Reading a minibinder interface on heparan sulfate 2-O-sulfotransferase 1

A phenylalanine, the first of an adjacent pair on a helix, stands out at this site on heparan sulfate 2-O-sulfotransferase 1 from Protostomia. A strand and a helix of our 93-residue minibinder converge on it.

The target sequence, possibly a single domain: MFLMRREIEKDWFGLTKPPIYINIVRDPLDRLVSYYYFIRYGDDFRPTIKRRKAGNRETFDDCVKRDGEDCSPENLWMQIPFFCGHWSECWNPGSQWALEQAKQNLVHHYLVVGVTEELGDFIAVLEATLPRFFKGAVQLYNSGRKSHLRKTTKKVTPLPETIEKIHDSKIWAMENEFYEFALQQFHFIKHQTFDLVNGEYVEKGNRFMYEKIRPR

The starting binder: GHHFHSGFFFKLILYEDDGEYYIVFHSGPDPFYFSTGNPEEIALALLAFLLLLADFGDFFDFDDDDDDDDDGERFERAFEEFLEFLRRRRRRQ

The two are predicted to dock like this:
């Protein structure tokens, strides 16, 4: 893997400051719904850019009811393959091997992976563990009353019937398993971080600050 | 330079070398790089990236057969605009 070569090369040359990997994930259905409405209503940065669309003004609920392609569970297969990597099997929706690989990569290659649903806590964890990069980030985040600059105001919350139908799919179950795994890892790190801040100083340069929950 | 693998949706690689701070946004075949000698700008850039992700799920379609859009450039432009907004707000505080 390209990133593995780079890490090995730096370690091999006696690097004093190895690269630090972080990432963020989101509830897989919430992510799909947001994307569904994003491609239909565009963004403010490039309003003239057109994406190929199906069912232009159709709600996510109506799309799911008719078993539409743009809202099918296969569209959920995104966070697993991104963490799984470059192998063709990573991009085969429903691959159990890809799910296991994604969990392994999350644990072994990232210092911390946050969740968008707890973004403020993620920023707090990052400031506490990486002050050289994130000093002042919590204050900056909190001082900006609105954390969102772009409107996605046309997003319609899915009906319970729609949610239930998506949740019955194998692809959702696998992507949700990965999300819950990431969330469990993040909660473990978050609680360790906040317990240390409440009771003890965190030493600078502690390379083993977090213990990870082993995948399967 | 080196290309990051397109199989990763987003990842952030944080790197410091000789007082210069680097953020590498790996978002498909064309990674976006940001660097500065000012650590306060690193915090702003990382905050901008995280807030942008919180508002938008997926800027990229890796399996799109109609591949006329430059998703890497789209993300880079959105990030730069959002970063500038945060810089203006910080100066007002």
């Amino acid at each position: 893997m390209f990133l593995m070569r780079r890490e090995i090369e730096k370690d091999w040359f006696g690097l004093t400051k190895p690269p630090i990997y972080i990432n963020i994930v989101r509830d897989p259905l919430d992510r799909l719904v947001s994307y569904y409405y994003f491609i239909r209503y565009g963004d403010d940065f490039r309003p003239t850019i057109k994406r190929r669309k199906a069912g232009n003004r159709e709600t996510f609920d109506d799309c799911v009811k008719r078993d539409g392609e743009d809202c099918s569970p296969e569209n959920l297969w995104m966070q697993i393959p991104f963490f799984c990597g470059h192998w063709s099997e990573c991009w085969n929706p429903g691959s159990q091997w890809a799910l296991e690989q994604a969990k392994q990569n999350l644990v072994h290659h990232y210092l911390v992976v946050g969740v968008t649903e707890e973004l403020g806590d993620f920023i707090a964890v990052l400031e506490a563990t990486l002050p050289r990069f994130f000093k002042g980030a919590v204050q900056l985040y909190n001082s900006g009353r609105k954390s969102h600059l772009r409107k996605t105001t046309k997003k319609v919350t899915p009906l319970p019937e729609t949610i239930e139908k998506i949740h019955d799919s194998k692809i959702w179950a696998m992507e949700n398993e990965f999300y819950e795994f990431a969330l469990q890892q993040f909660h473990f790190i978050k609680h360790q971080t906040f317990d240390l801040v409440n009771g003890e100083y965190v030493e600078k340069g502690n390379r083993f600050m977090y213990e990870k929950i082993r995948p399967r | 330079g080196h290309h990051f693998h397109s199989g990763f949706f987003f990842k952030l690689i944080l790197y410091e070398d000789d007082g210069e701070y680097y953020i590498v946004f790996h978002s498909g075949p064309d990674p976006f790089y940001f660097s500065t000698g000012n650590p306060e700008e690193i915090a702003l850039a990382l905050l901008a990236f995280l807030l942008l992700l919180a508002d938008f799920g997926d800027f990229f379609d890796f399996d799109d057969d109609d591949d006329d859009d430059d998703d890497g450039e789209r993300f880079e432009r959105a990030f730069e605009e959002f970063l500038e907004f945060l810089r203006r707000r910080r100066r007002r505080q």

That phenylalanine is the target's Phe133. Every structure here, and every gain, loss or tie, is computed rather than measured. Each step mutates the binder and is compared with the working design, the best so far.

Does F60Y+R77M damage the interface? The binder's loop residue Phe60 grazes the target's Met78, while Arg77, in binder helix 3, has no lasting contact.

Prediction: No, binding likely holds, and the working design stays. The binder shifts, Tyr60 rests against Met78, and Met77 finds no partner. Tyrosine keeps the aromatic ring, which may be all this position needs.

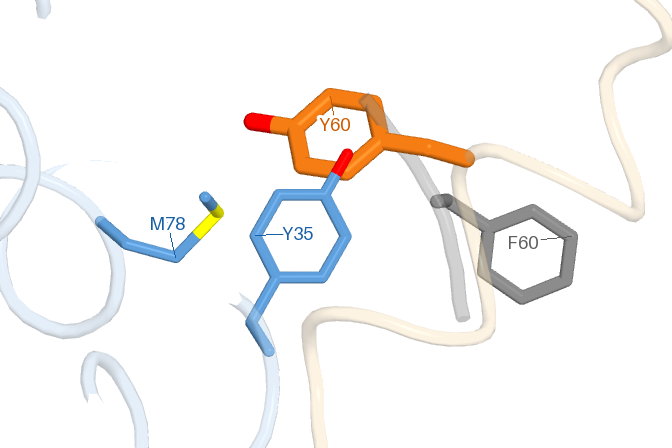
F60Y near the target's Tyr35 and Met78, with the old side chain gray, the new one orange and target residues blue. These views use one predicted model apiece and draw its polar contacts as dashes; the text counts only contacts that most of the models share.

Does L46S+R77A make the binder stickier? Leu46, in binder helix 2, leans on the target's Phe134, and Arg77 is unengaged.

Prediction: Yes, much stickier, and both mutations enter the working design. Ser46 keeps the Phe134 contact and hydrogen bonds to the target's Phe133 backbone, which binder Ala43 releases as the binder repositions. Ala77 has no steady partner. A small hydroxyl can plausibly satisfy a backbone group that leucine cannot, though the two mutations share the credit.

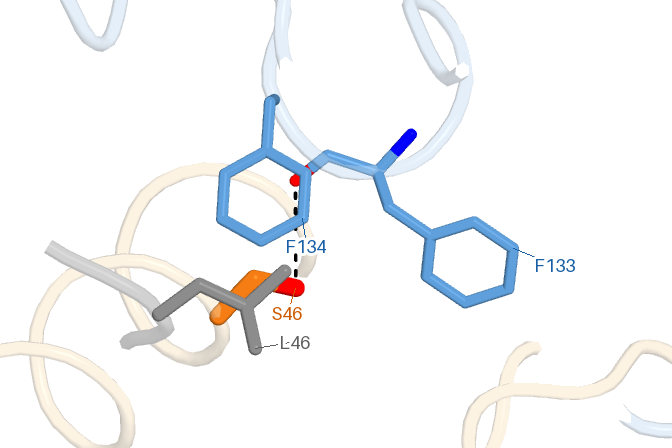
L46S beside the target's Phe133 and Phe134.

Does S6T+L12Q make this a better binder? Ser6, in binder helix 1, touches the target's His86 and hydrogen bonds to it through its backbone. Leu12, in binder strand 1, lies against the target's Ile22 and pairs with its backbone.

Prediction: No, it is much the same, so neither is kept. The binder shifts and Thr6 only brushes His86, but Gln12 preserves both interactions with Ile22. Strand pairing uses main-chain atoms, which probably explains the tolerance.

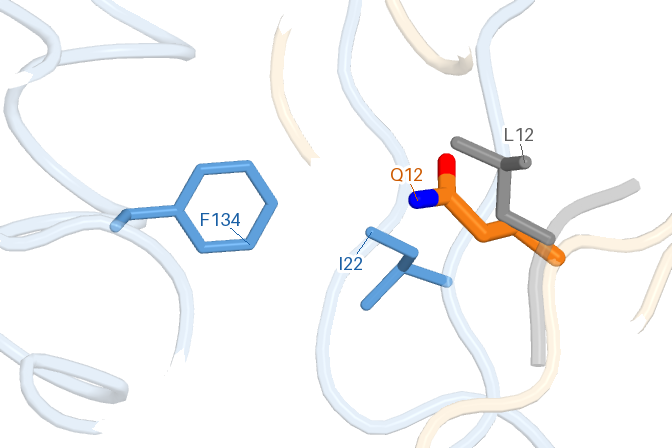
L12Q with the target's Ile22 and Phe134.

Does the binder bind better with D70E+F85E? Both positions lie in binder helix 3, and neither has a steady target contact in the working design.

Prediction: Yes, better, and both are carried forward. Neither glutamate gains a lasting partner, so contacts do not explain the result. Glutamate favors helices more than aspartate does, and replacing an exposed phenylalanine could help the fold, but these are guesses.

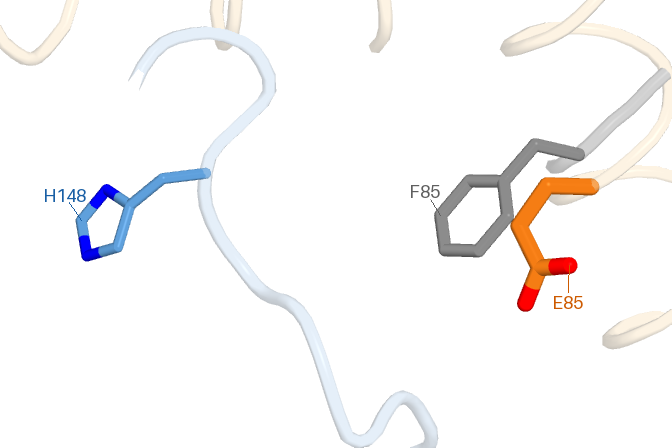
F85E near the target's His148.

Is S46L+L52F worth pursuing? In binder helix 2, Ser46 hydrogen bonds to the target's Phe133 backbone and touches both phenylalanines, while Leu52 meets the target's Leu149.

Prediction: No, it binds far worse and is dropped. Leu46 retains only Phe134, Phe52 moves to the target's Arg150, and binder Arg89 loses its hydrogen bond to the target's Leu140. This supports a role for the serine hydroxyl, although Phe52 may also contribute to the loss.

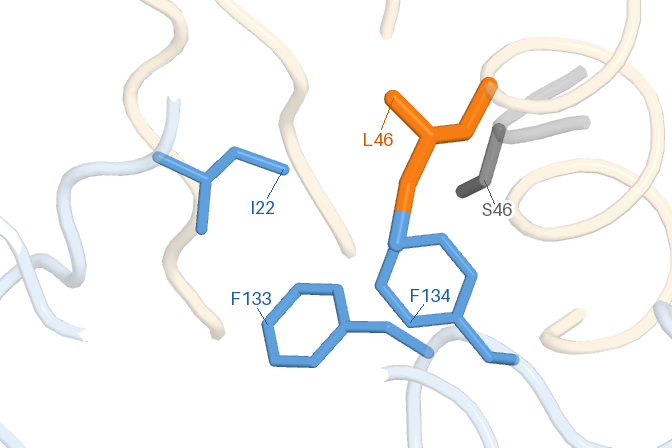
S46L with the target's Ile22, Phe133 and Phe134.

Would F34M+L52Q harm the interface? Phe34, in binder strand 3, skims the target's Met1 and Phe2, and Leu52 sits against the target's Leu149.

Prediction: Yes, binding likely suffers, and we discard the pair. Met34 only grazes Met1, and Gln52 loses Leu149. A polar amide is probably a poor substitute for leucine against a nonpolar partner, but either mutation could be responsible.

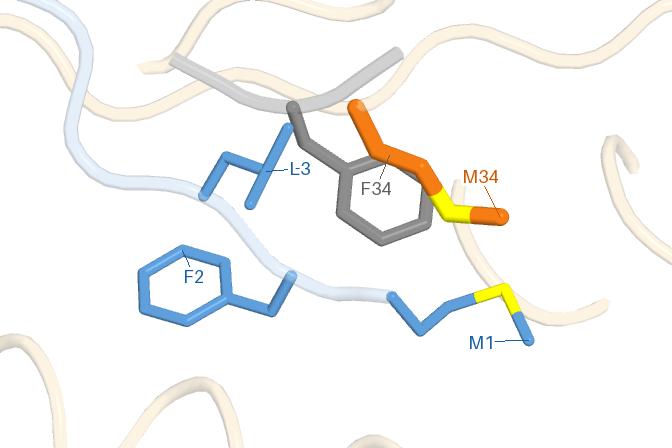
F34M beside the target's Met1, Phe2 and Leu3.

Is the binder stickier with D61E+F79G? Asp61, in a binder loop, hydrogen bonds to the target's Tyr35. Phe79, in helix 3, has no firm target contact.

Prediction: No, less sticky, so the working design stands. Glu61 keeps only a faint touch on Tyr35, and Gly79 brushes the target's Phe2. The longer acid may misplace its carboxylate, and glycine may loosen helix 3, which would fit binder Arg89 and Gln93 losing contacts farther along.

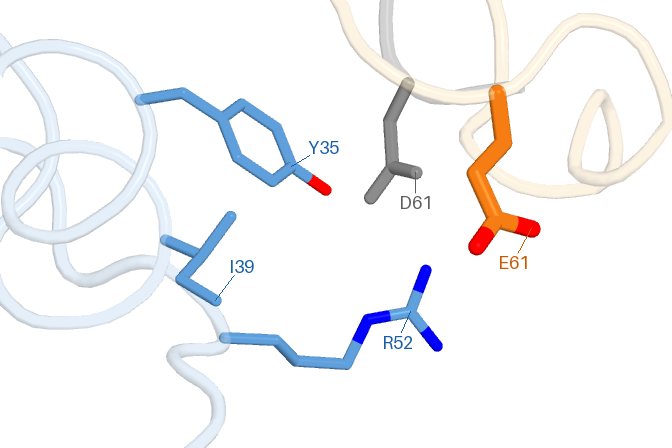
D61E with the target's Tyr35, Ile39 and Arg52.

Does D55E make a better binder? Asp55, near the end of binder helix 2, hydrogen bonds to the target's His148 and lies against both it and Arg150.

Prediction: Yes, it does, and Glu55 joins the working design. It gives up the hydrogen bond and only lightly touches the target's Leu149 and Arg150, while binder Ala54 gains the target's Ile24. This mutation acts alone, so the credit is clear even if the cause is not. Perhaps glutamate lets the helix end settle more comfortably.

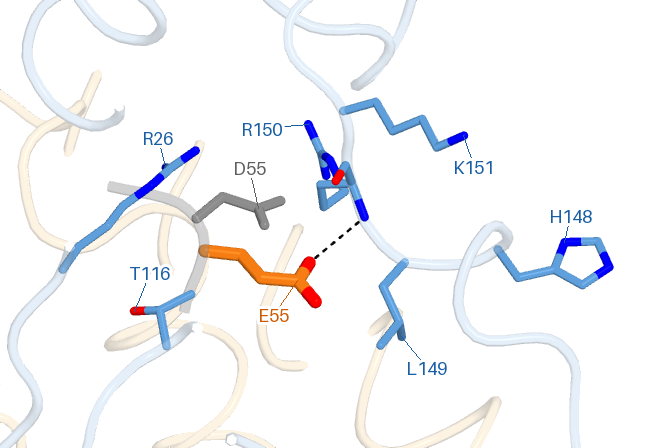
D55E among the target's Arg26, Thr116, His148, Leu149, Arg150 and Lys151.

Does binding improve with G28L+F56Q? Gly28 sits in a binder loop without a regular partner, and Phe56, in helix 2, rests on the target's Arg150.

Prediction: No, it worsens, and neither is kept. Leu28 stays unengaged. Gln56 hydrogen bonds to the target's Arg150 and Thr152 and touches Lys151, yet binder Ser46 and Leu47 lose packing on the target's Phe133 and Ala137. The new polar contacts may not repay that loss, or leucine may strain a loop that needs glycine.

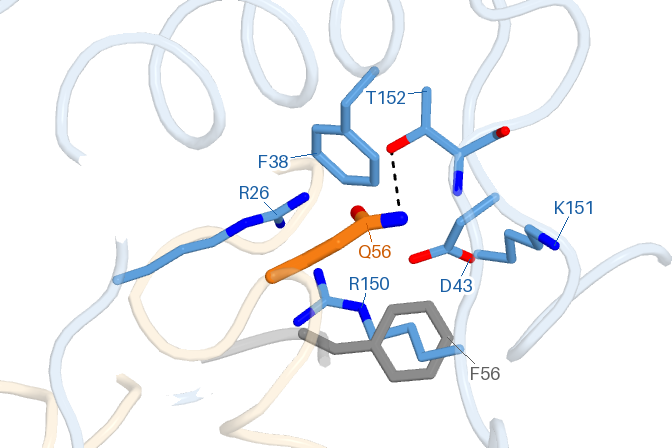
F56Q with the target's Arg26, Phe38, Asp43, Arg150, Lys151 and Thr152.

Is the F34Y+S46P variant worth following up? The binder's Phe34 now nestles against the target's Met1 and Phe2, and Ser46 holds its hydrogen bond to the Phe133 backbone.

Prediction: No, it binds worse and is set aside. Tyr34 loses its partners, and Pro46 touches both target phenylalanines without the hydrogen bond. Proline has no hydrogen to donate and tends to disrupt helices, a likely cost, though Tyr34 may share the blame.

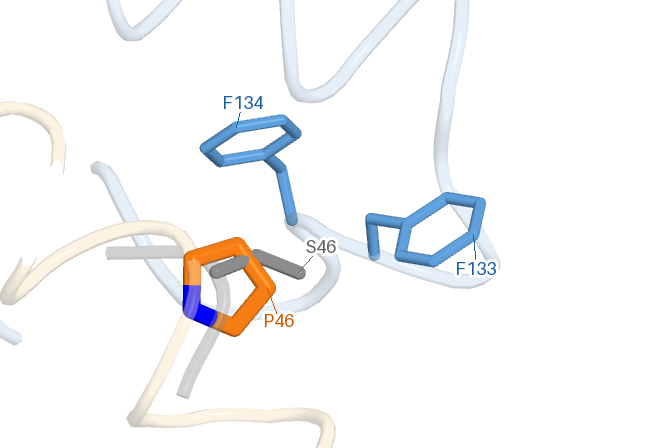
S46P against the target's Phe133 and Phe134.

Does K11F+F59K hurt the interface? Lys11, in binder strand 1, lies along the target's Tyr21 and Tyr110. The binder's loop residue Phe59 covers the target's Ser34, Tyr35 and Phe38.

Prediction: No, binding likely holds, and the working design is unchanged. Phe11 keeps both tyrosines and adds the target's Asn23, while Lys59 keeps Phe38 and trades the others for Asp43. Lysine's long carbon chain can partly stand in for a ring, so both swaps may be mild, or their effects may cancel.

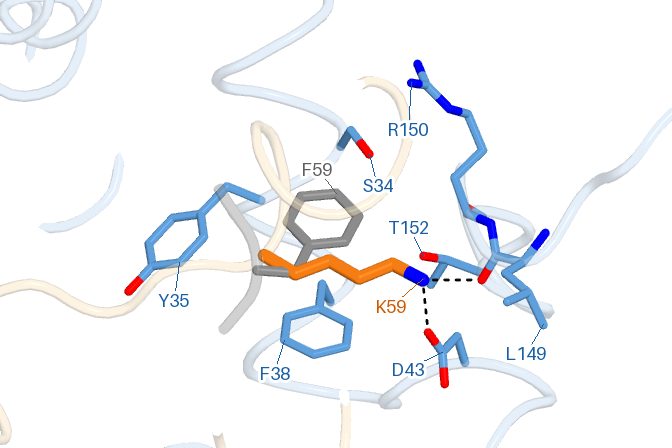
F59K among the target's Ser34, Tyr35, Phe38, Asp43, Leu149, Arg150 and Thr152.

Does E16R+G72E make the binder stickier? Glu16, in binder strand 1, forms salt bridges with the target's Lys17 and Arg132 and touches Phe133. Gly72, in helix 3, grazes the target's Arg5.

Prediction: No, about equally sticky, so we keep neither. The binder shifts, Arg16 lands near the like-charged Arg132, and Glu72 has no partner. The contacts do not explain the tie, though exposed salt bridges often contribute little.

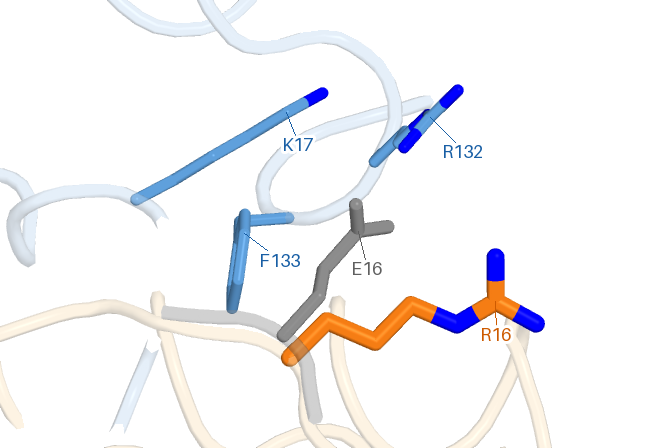
E16R with the target's Lys17, Arg132 and Phe133.

Does S46E+R89I make this a better binder? Binder Ser46 bonds to the target's Phe133 backbone. Arg89, in binder helix 3, hydrogen bonds to the backbone of the target's Leu140, Tyr141 and Arg145.

Prediction: No, a worse one, and it is dropped. Glu46 touches both phenylalanines but loses the hydrogen bond, and Ile89 merely skims the target's Leu140 and Ser143. Neither isoleucine nor a charged glutamate side chain can donate to a backbone carbonyl, so both probably cost something.

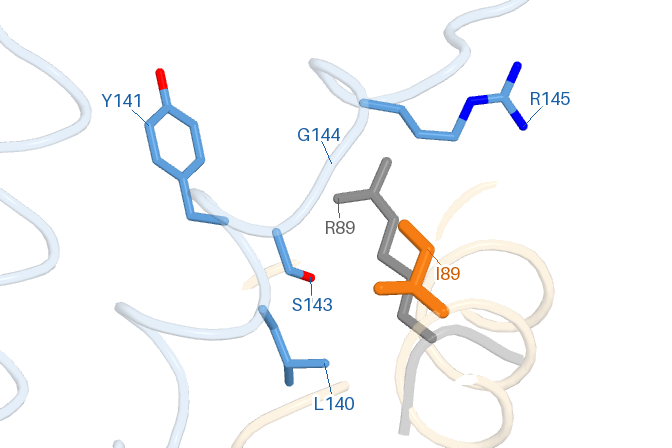
R89I beside the target's Leu140, Tyr141, Ser143, Gly144 and Arg145.

Does the binder bind better with L53H? Leu53, in binder helix 2, sits against the target's Asn23 and Ile24.

Prediction: No, about the same, and leucine stays. His53 keeps Ile24 and hydrogen bonds to Asn23. The new bond may just offset the cost of drawing a polar ring out of water.

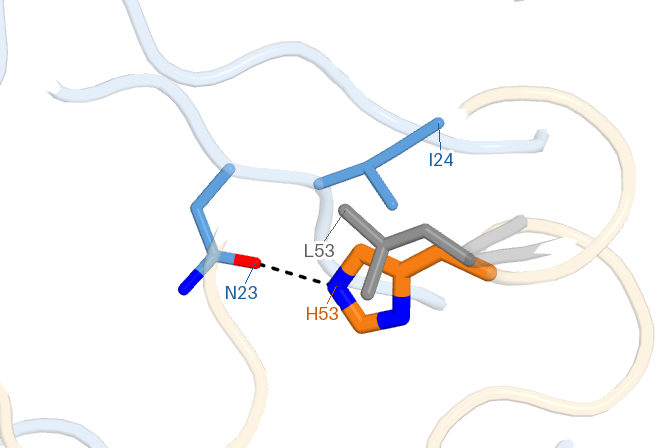
L53H with the target's Asn23 and Ile24.

Is E41L+D69W worth pursuing? Glu41, in binder helix 2, brushes the target's Met1, and the binder's loop residue Asp69 forms a salt bridge with the target's Arg5.

Prediction: No, it binds worse and is not kept. Neither new side chain finds a steady partner, and binder Asp58 also loses its salt bridge to the target's Arg31. Trading acids for unpartnered hydrophobic groups probably suits this basic surface poorly.

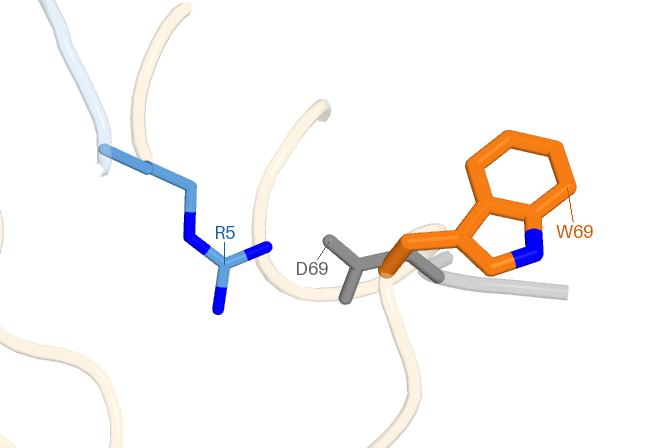
D69W near the target's Arg5.

The best design overall carries L46S+D55E+D70E+R77A+F85E. It is predicted to bind far better than the start, with a confidently modelled interface.

Its sequence: GHHFHSGFFFKLILYEDDGEYYIVFHSGPDPFYFSTGNPEEIALASLAFLLLLAEFGDFFDFDDDDDDDEDGERFEAAFEEFLEELRRRRRRQ

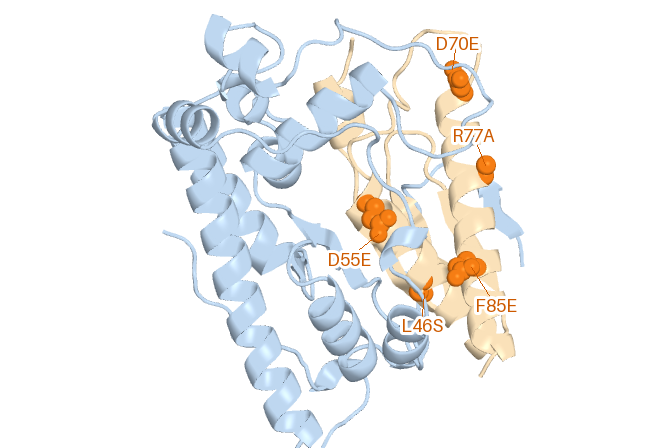
The final complex, with the target pale blue, the binder pale orange and side chains that differ from the start as orange spheres.

So what does this target want? The predictions favor a small hydrogen-bond donor at binder position 46, serine, against the target's Phe133 backbone, and arginine at 89 for the backbone around Leu140, though both were only changed alongside other positions. In the model, binder residues 10 to 14 pair with the target strand from Ile20 to Asn23, while nonpolar Ile42, Leu47, Leu50 and Ala54 cover the hydrophobic face that includes Phe133, Ile123, Phe122 and Ile24. Glutamate is favored at 55, and at 70 and 85 as a pair. Positions 11, 12, 16, 53, 59 and 60 appear more forgiving.

The predictions also lean toward keeping Phe34, Leu52 and Phe56, along with Asp61 for the target's Tyr35 and Asp69 for its Arg5. They disfavor leucine, proline or glutamate at 46, glycine at 79 within helix 3, and swapping surface acids for hydrophobic side chains that have nothing to rest on.